# Shaping a minibinder for endoribonuclease YbeY

Water competes for every charged group on a protein surface, and this site on YbeY, an RNA-cleaving enzyme from Eubacteriales, mixes many acidic side chains with histidines and scattered nonpolar patches. A binder must make up for the water it displaces.

Target sequence: MLEIYNADKESEKLIKKVYKAALKYFSQKDIFEVEIEIVDKDEIQSINKEARGVDAVTDVLSFPNLEIRKNLPVKKSDFPLDVDPDSGKLLLGETVMCMDKILEQSEEFGTTPEREAGYLFLHSLLHLFGYDHMEDDEKAEMREKEEEILKTIGLSR

Starting minibinder, 76 residues: MKESLIEVVLEYFRPKLARTDAEQKRRGYPPIDKDYVLATLAALLRAYLANGDPDVETVLRDFYKPFRKFRFIPER

A model of the two together, with the target as the first chain:
Amino acid sequence: MLEIYNADKESEKLIKKVYKAALKYFSQKDIFEVEIEIVDKDEIQSINKEARGVDAVTDVLSFPNLEIRKNLPVKKSDFPLDVDPDSGKLLLGETVMCMDKILEQSEEFGTTPEREAGYLFLHSLLHLFGYDHMEDDEKAEMREKEEEILKTIGLSR
Amino acid sequence: MKESLIEVVLEYFRPKLARTDAEQKRRGYPPIDKDYVLATLAALLRAYLANGDPDVETVLRDFYKPFRKFRFIPER
């Protein structure tokens, strides 16, 4: 279940498409509650400053909730304290995206806004699933998964 | 019991806070005063519980968003 705020219809469709492709890739049942907020440059700058002490505009911020140590798939019973009592879903985390910044980056990199936004949301979603890229081999693994997933929905490089 | 529920909630957030503090240090961002944060959380929980008897899942959900920064993994 995606709770998407302030997204236009195209962005909402993109986020839903990427989410479904990622779940399929990992053979993961949709047992999650995920919040996605689209915000402007001023708001994401404020959130970035509050969250990590960096007073700067950024493209995406990720707030994972679950301590997923291995890999997907997971079950609700793995995280009994993280089930929202109203929805019955696992609180996976939150993603905050600044579409104005993403648009600027797509122009700078020579990519489409759709490809850039889809990649950045997917990258954030992998963080919510417990993937990290601090080490070079982990970084390469995440990139491979991201490109494989994006290929299934026509957003490959 | 209120104190038992407070302890469960504090132990829920303690490892998340420790993880975020460790990531902040690795990335050169400001460290977190974990003892101060947990003490503040305990005071907020006591005030929150003064007028109710919620289950632990409701408390954790209601504190989910105010404490999201202690779940943050810096990307950039």

Nothing here is measured in a lab: structures and outcomes alike are computed predictions. Each round edits the working design, the best so far, and is compared with it.

## The helices and their neighboring loops

What happens when binder helix 3 takes Arg61 to Lys and Tyr64 to Phe? The pair is predicted to impair binding severely. Arg61 forms salt bridges with target Asp84 and Asp86, while Tyr64 hydrogen-bonds to the backbone of target Gly93. Lysine keeps the charge and phenylalanine the ring, but the variant cannot be placed reliably, so the cause is unclear. Both edits are dropped.

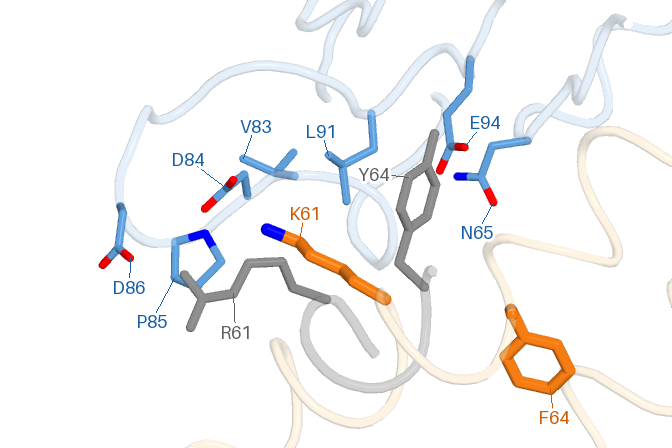
Arg61 to Lys and Tyr64 to Phe on the earlier pose near target Asn65, Asp84 and Asp86, with old side chains gray, new ones orange and target residues blue. Here and below, any dashes link polar atoms that lie close in one sampled model; the text goes by what most predictions agree on, which may be fewer bonds.

Does Arg27 to His, in helix 1, make a difference? It is predicted to be neutral. Either side chain rests against target Met134, which suggests that this contact does not require arginine. The working design keeps Arg27.

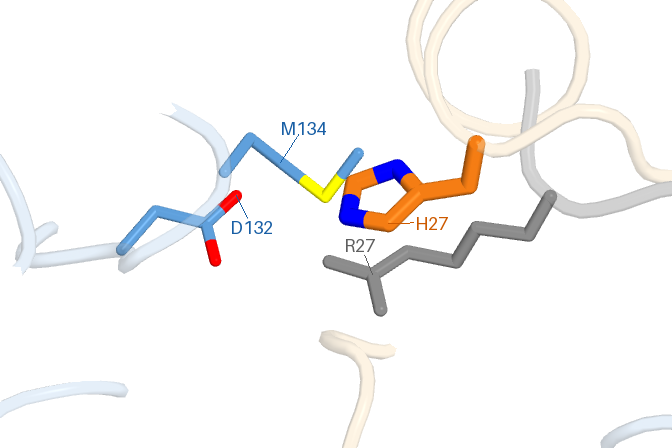
Arg27 to His beside target Asp132 and Met134.

How do the loop edits Tyr29 to Leu, Phe72 to Pro and Glu75 to Asp fare? Together they are predicted to be strongly deleterious, and none is kept. Binder Tyr29 and Glu75 only graze the target around Arg52, and binder Phe72 has no consistent partner. These sparse contacts do not explain the loss, and the variant has no trustworthy pose.

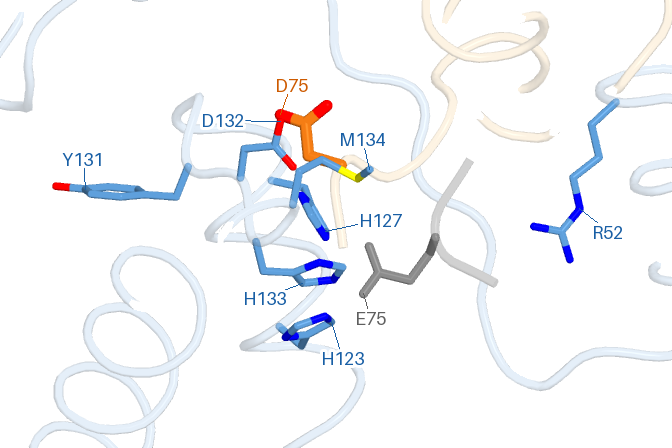
Glu75 to Asp, overlaid on the earlier pose near target Arg52, His127 and His133.

What about Arg61 to Lys with Pro74 to Tyr, in the binder's C-terminal tail? This pair is predicted to improve binding and enters the working design. Proline only brushes target Arg52, whereas tyrosine lies against target Pro64, His127 and Asp132 and forms a backbone-to-backbone hydrogen bond with target Ser62. Replacing proline frees a backbone NH, which may permit that bond. Lys61 retains both salt bridges. The tail seems the likelier source of the gain, though neither edit is tested alone.

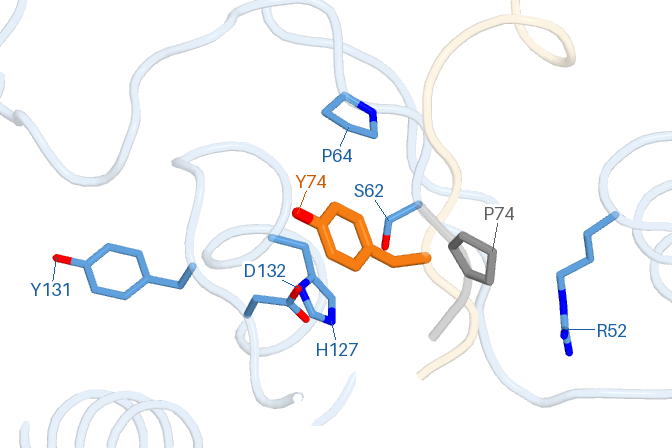
Pro74 to Tyr among target Ser62, Pro64, His127 and Asp132.

## The tail and the helical face

What does Arg76 to His do at the tail's tip? It is predicted to diminish binding, so Arg76 stays. Arginine forms salt bridges with target Asp59 and Glu116 and touches target Leu120. Histidine hydrogen-bonds to target Asp59 and pairs backbones with target Val60, but makes neither bridge. Being shorter and mostly uncharged, it probably suits this acidic spot less well.

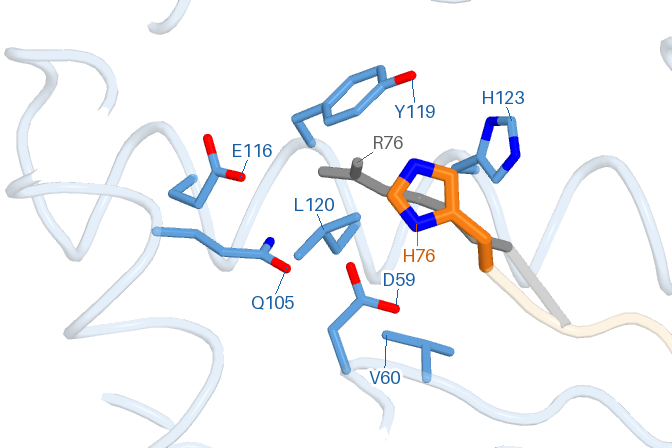
Arg76 to His near target Asp59, Val60, Glu116 and Leu120.

How does helix 1 respond to Arg19 to Trp with Arg27 to His? The combination is predicted to impair binding greatly and is set aside. Arg19 lies against target Glu67, and Arg27 now has a salt bridge to target Asp132 that was absent when histidine was first tried. Losing it could matter, but without a dependable pose neither edit can be blamed.

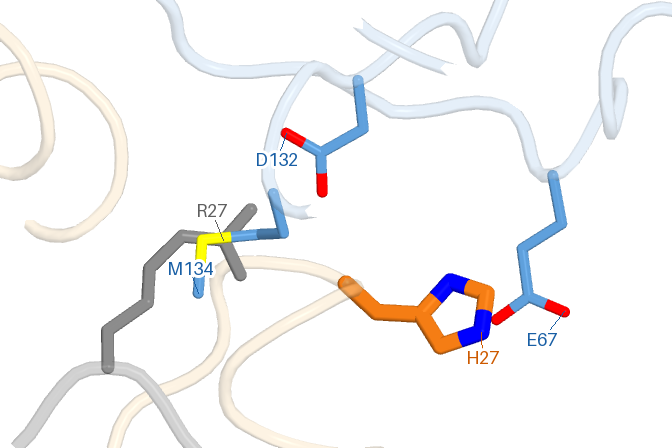
Arg27 to His on the earlier pose, with target Glu67, Asp132 and Met134.

What follows from Arg71 to Gln, Ile73 to Met and Tyr74 to Met? These tail edits are predicted to be deleterious and are not retained. Gln71 hydrogen-bonds to target Asn65 but lacks arginine's salt bridge to target Glu94. Met73 keeps isoleucine's contacts and adds target Leu61. Met74 preserves the backbone bond to target Ser62 while losing contact with target Pro64. The lost charge and ring packing may outweigh the additions.

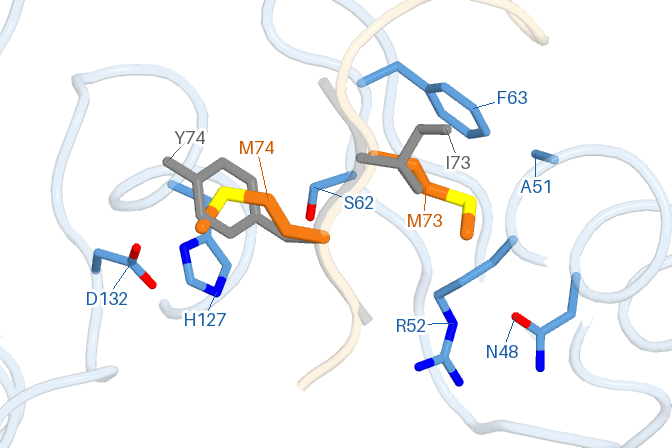
Tyr74 to Met and Ile73 to Met near target Arg52, Ser62, Phe63 and His127.

Where do Glu57 to Arg and Leu60 to Ile in helix 3, plus Ile73 to Phe, lead? They are predicted to boost binding, and all are carried forward. Arg57 keeps contact with target Pro85 and reaches target Leu81, which Ile60 touches as leucine did. Phe73, like isoleucine, covers target Ala51, Arg52 and Phe63. Elsewhere, binder Tyr64 shifts its hydrogen bond to target Asp82. Removing a negative charge beside the target's acidic loop may help, but the credit cannot be divided.

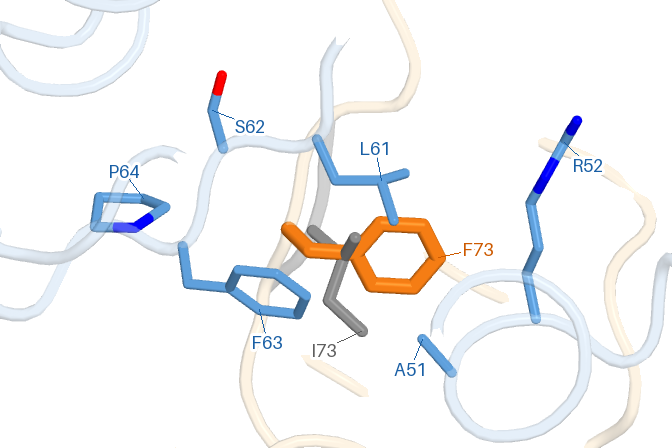
Ile73 to Phe beside target Ala51, Arg52 and Phe63.

What if helix 1 takes Tyr12 to Arg and Lys16 to Met, alongside Arg57 to Glu? The set is predicted to diminish binding sharply and is discarded. Tyr12 sits against target Leu81 and hydrogen-bonds to target Asp82, while Lys16 bonds to the backbone of target Asn65. The variant's placement is uncertain, but it sheds a ring and an amine and returns an acid to an acidic neighborhood, any of which could be costly.

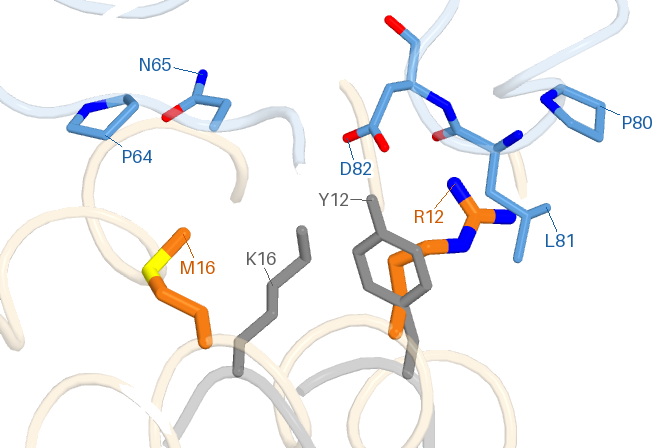
Tyr12 to Arg and Lys16 to Met on the earlier pose near target Asn65, Leu81 and Asp82.

## Around the target's Leu61–Pro64 strand

How do Tyr64 to Lys, Arg71 to Thr and Tyr74 to Glu compare with the working design? They are predicted to impair binding, so it stays unchanged. Lys64 turns the hydrogen bond with target Asp82 into a salt bridge, but the short Thr71 gives up target Phe63, Asn65 and Glu94. Glu74 loses target Pro64 and brings negative charge close to target Asp132. Lost packing and repulsion plausibly both contribute.

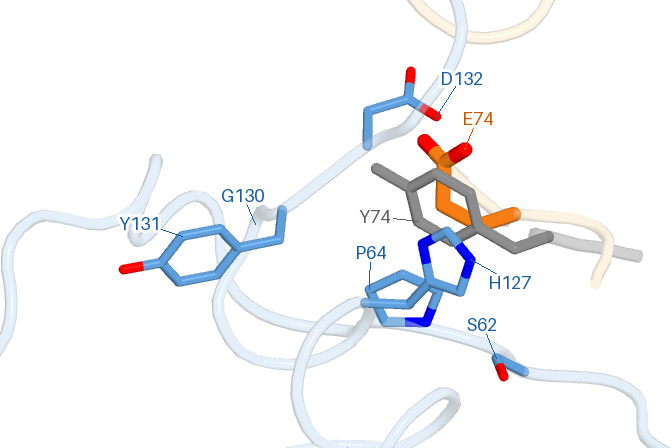
Tyr74 to Glu near target Ser62, Pro64, His127 and Asp132.

What is the effect of Phe73 to Val alone? It is predicted to be beneficial and is adopted. Valine keeps target Ala51, Arg52 and Phe63 as neighbors and adds target Leu61, so a compact, branched side chain may fit here more easily than a ring. Farther away, binder Val9 and Tyr12 gain packing along target Phe79 to Leu81, while binder Tyr64 loses its bond to target Asp82.

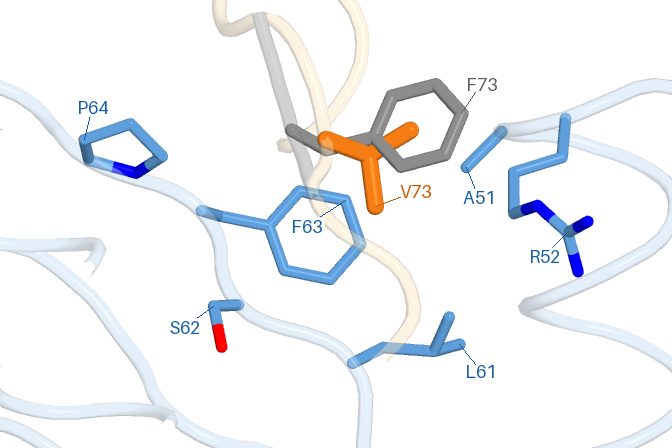
Phe73 to Val among target Ala51, Arg52, Leu61 and Phe63.

And Tyr64 to Phe by itself? This edit is predicted to improve binding and joins the working design. Tyr64 by now only skims target Asn65, and phenylalanine has no lasting target contact, so direct contacts do not explain the gain. Shedding an unused hydroxyl may let the helices settle, as binder Phe13 now reaches target Leu81. Both edits from the first round are now present, suggesting that their effect depends on the surrounding sequence.

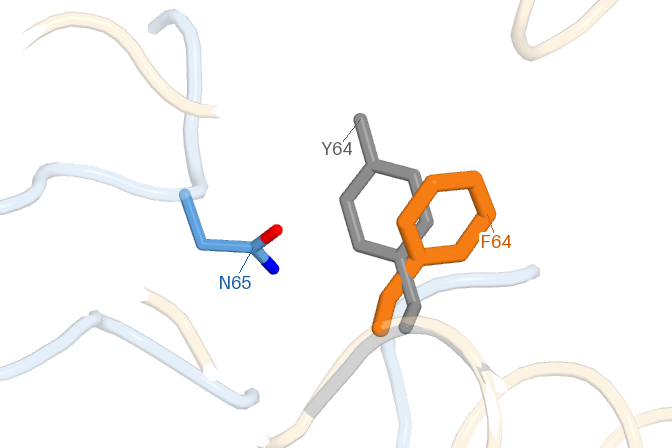
Tyr64 to Phe near target Asn65.

## The acidic patches and the Asn65–Glu67 loop

What comes of Lys16 to His, Lys61 to Asn and, just beyond helix 3, Arg68 to Tyr? The trio is predicted to be highly deleterious and is rejected. Each original residue makes salt bridges: Lys16 with target Asp82, Lys61 with target Asp84 and Asp86, and Arg68 with target Glu37 and Glu94. No convincing pose emerges, plausibly because so much complementary charge disappears at once.

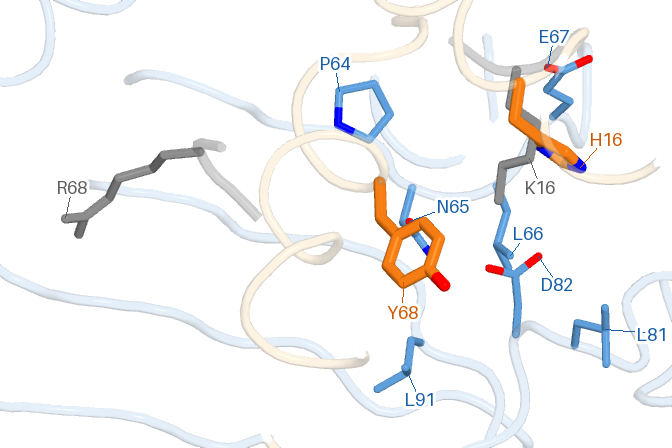
Arg68 to Tyr and Lys16 to His on the earlier pose, with target Asn65, Asp82 and Leu91.

What do Arg27 to Glu and the loop edit Asp55 to Glu bring? They are predicted to diminish binding drastically, and neither is kept. Arg27 pairs with target Asp132, whereas Asp55 scarcely meets target Pro85. Turning attraction into repulsion is the more obvious suspect, although the edits come together and the variant's pose is unresolved.

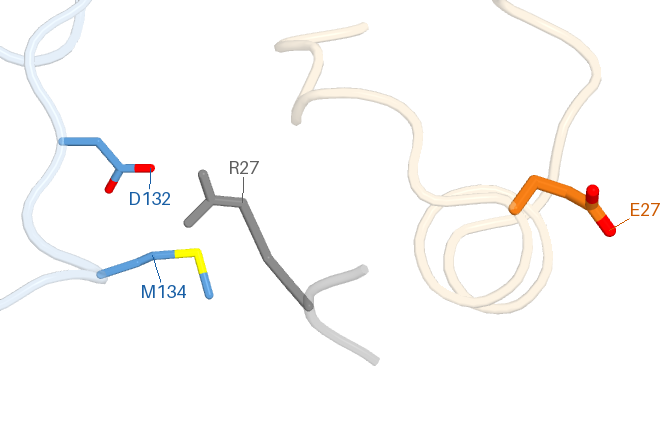
Arg27 to Glu, overlaid on the earlier pose beside target Asp132 and Met134.

Do Lys16 to Arg, Arg19 to Ala and Arg68 to Lys shift the balance? They are predicted to be neutral overall, and the working design stands. Arg16 and Lys68 preserve their positions' salt bridges, suggesting that charge matters more there than exact shape. Ala19 loses the bridge to target Glu67 but also removes a positive charge near target Arg69, and these effects may cancel.

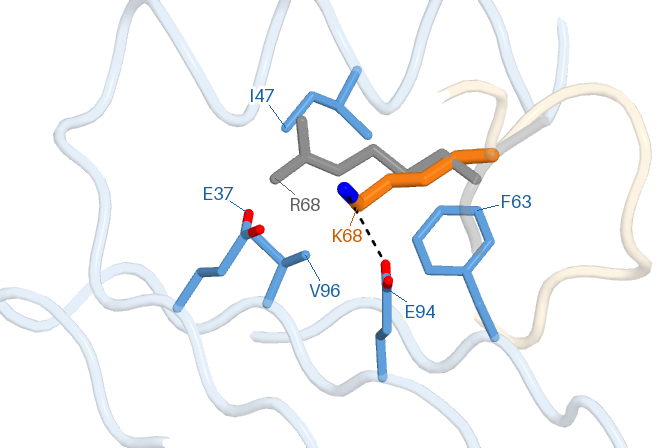
Arg68 to Lys near target Glu37, Phe63 and Glu94.

How do Arg19 to Trp, Arg57 to Gln and Phe72 to Pro play out? The combination is predicted to boost binding and is adopted. Trp19 trades the bridge to target Glu67 for broad packing along target Pro64 to Glu67, and avoids the like charge of target Arg69. Gln57 still touches target Pro85, and Pro72 stays against target Pro64, perhaps stiffening the tail. No edit is isolated, but Trp19 and Pro72 both appeared in rejected sets, so a poor combination need not condemn each member.

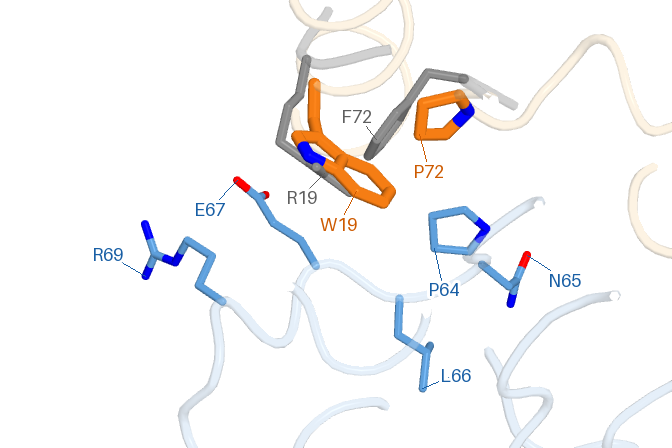
Arg19 to Trp and Phe72 to Pro near target Pro64, Asn65, Leu66 and Glu67.

## The whole interface

This working design is the best overall, predicted to bind far better than the start. It carries Arg19 to Trp, Glu57 to Gln, Leu60 to Ile, Arg61 to Lys, Tyr64 to Phe, Phe72 to Pro, Ile73 to Val and Pro74 to Tyr.

Final sequence: MKESLIEVVLEYFRPKLAWTDAEQKRRGYPPIDKDYVLATLAALLRAYLANGDPDVQTVIKDFFKPFRKFRPVYER

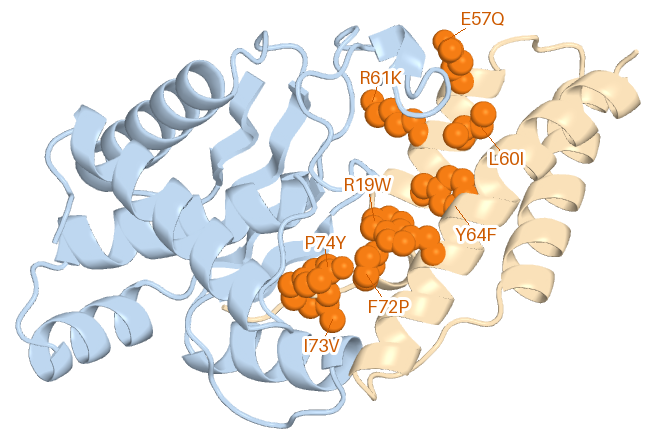
The final complex, with the target pale blue, the binder pale orange and side chains that differ from the start as orange spheres.

The predictions favor positive side chains facing the target's acids: binder position 16 toward Asp82, 27 toward Asp132, 61 toward Asp84 and Asp86, 68 toward Glu37 and Glu94, and 76 toward Asp59. For packing, the favored designs place aromatic rings at binder positions 12, 19 and 74, a long arginine at 71 and a small branched residue at 73, with the backbone of 74 paired to target Ser62.

They disfavor histidine at binder position 76, and combinations that strip several positive charges, remove the rings at 12 or 74, or put an acid beside target Asp132. Because many edits come in groups, these patterns are firmer than the case for most individual residues.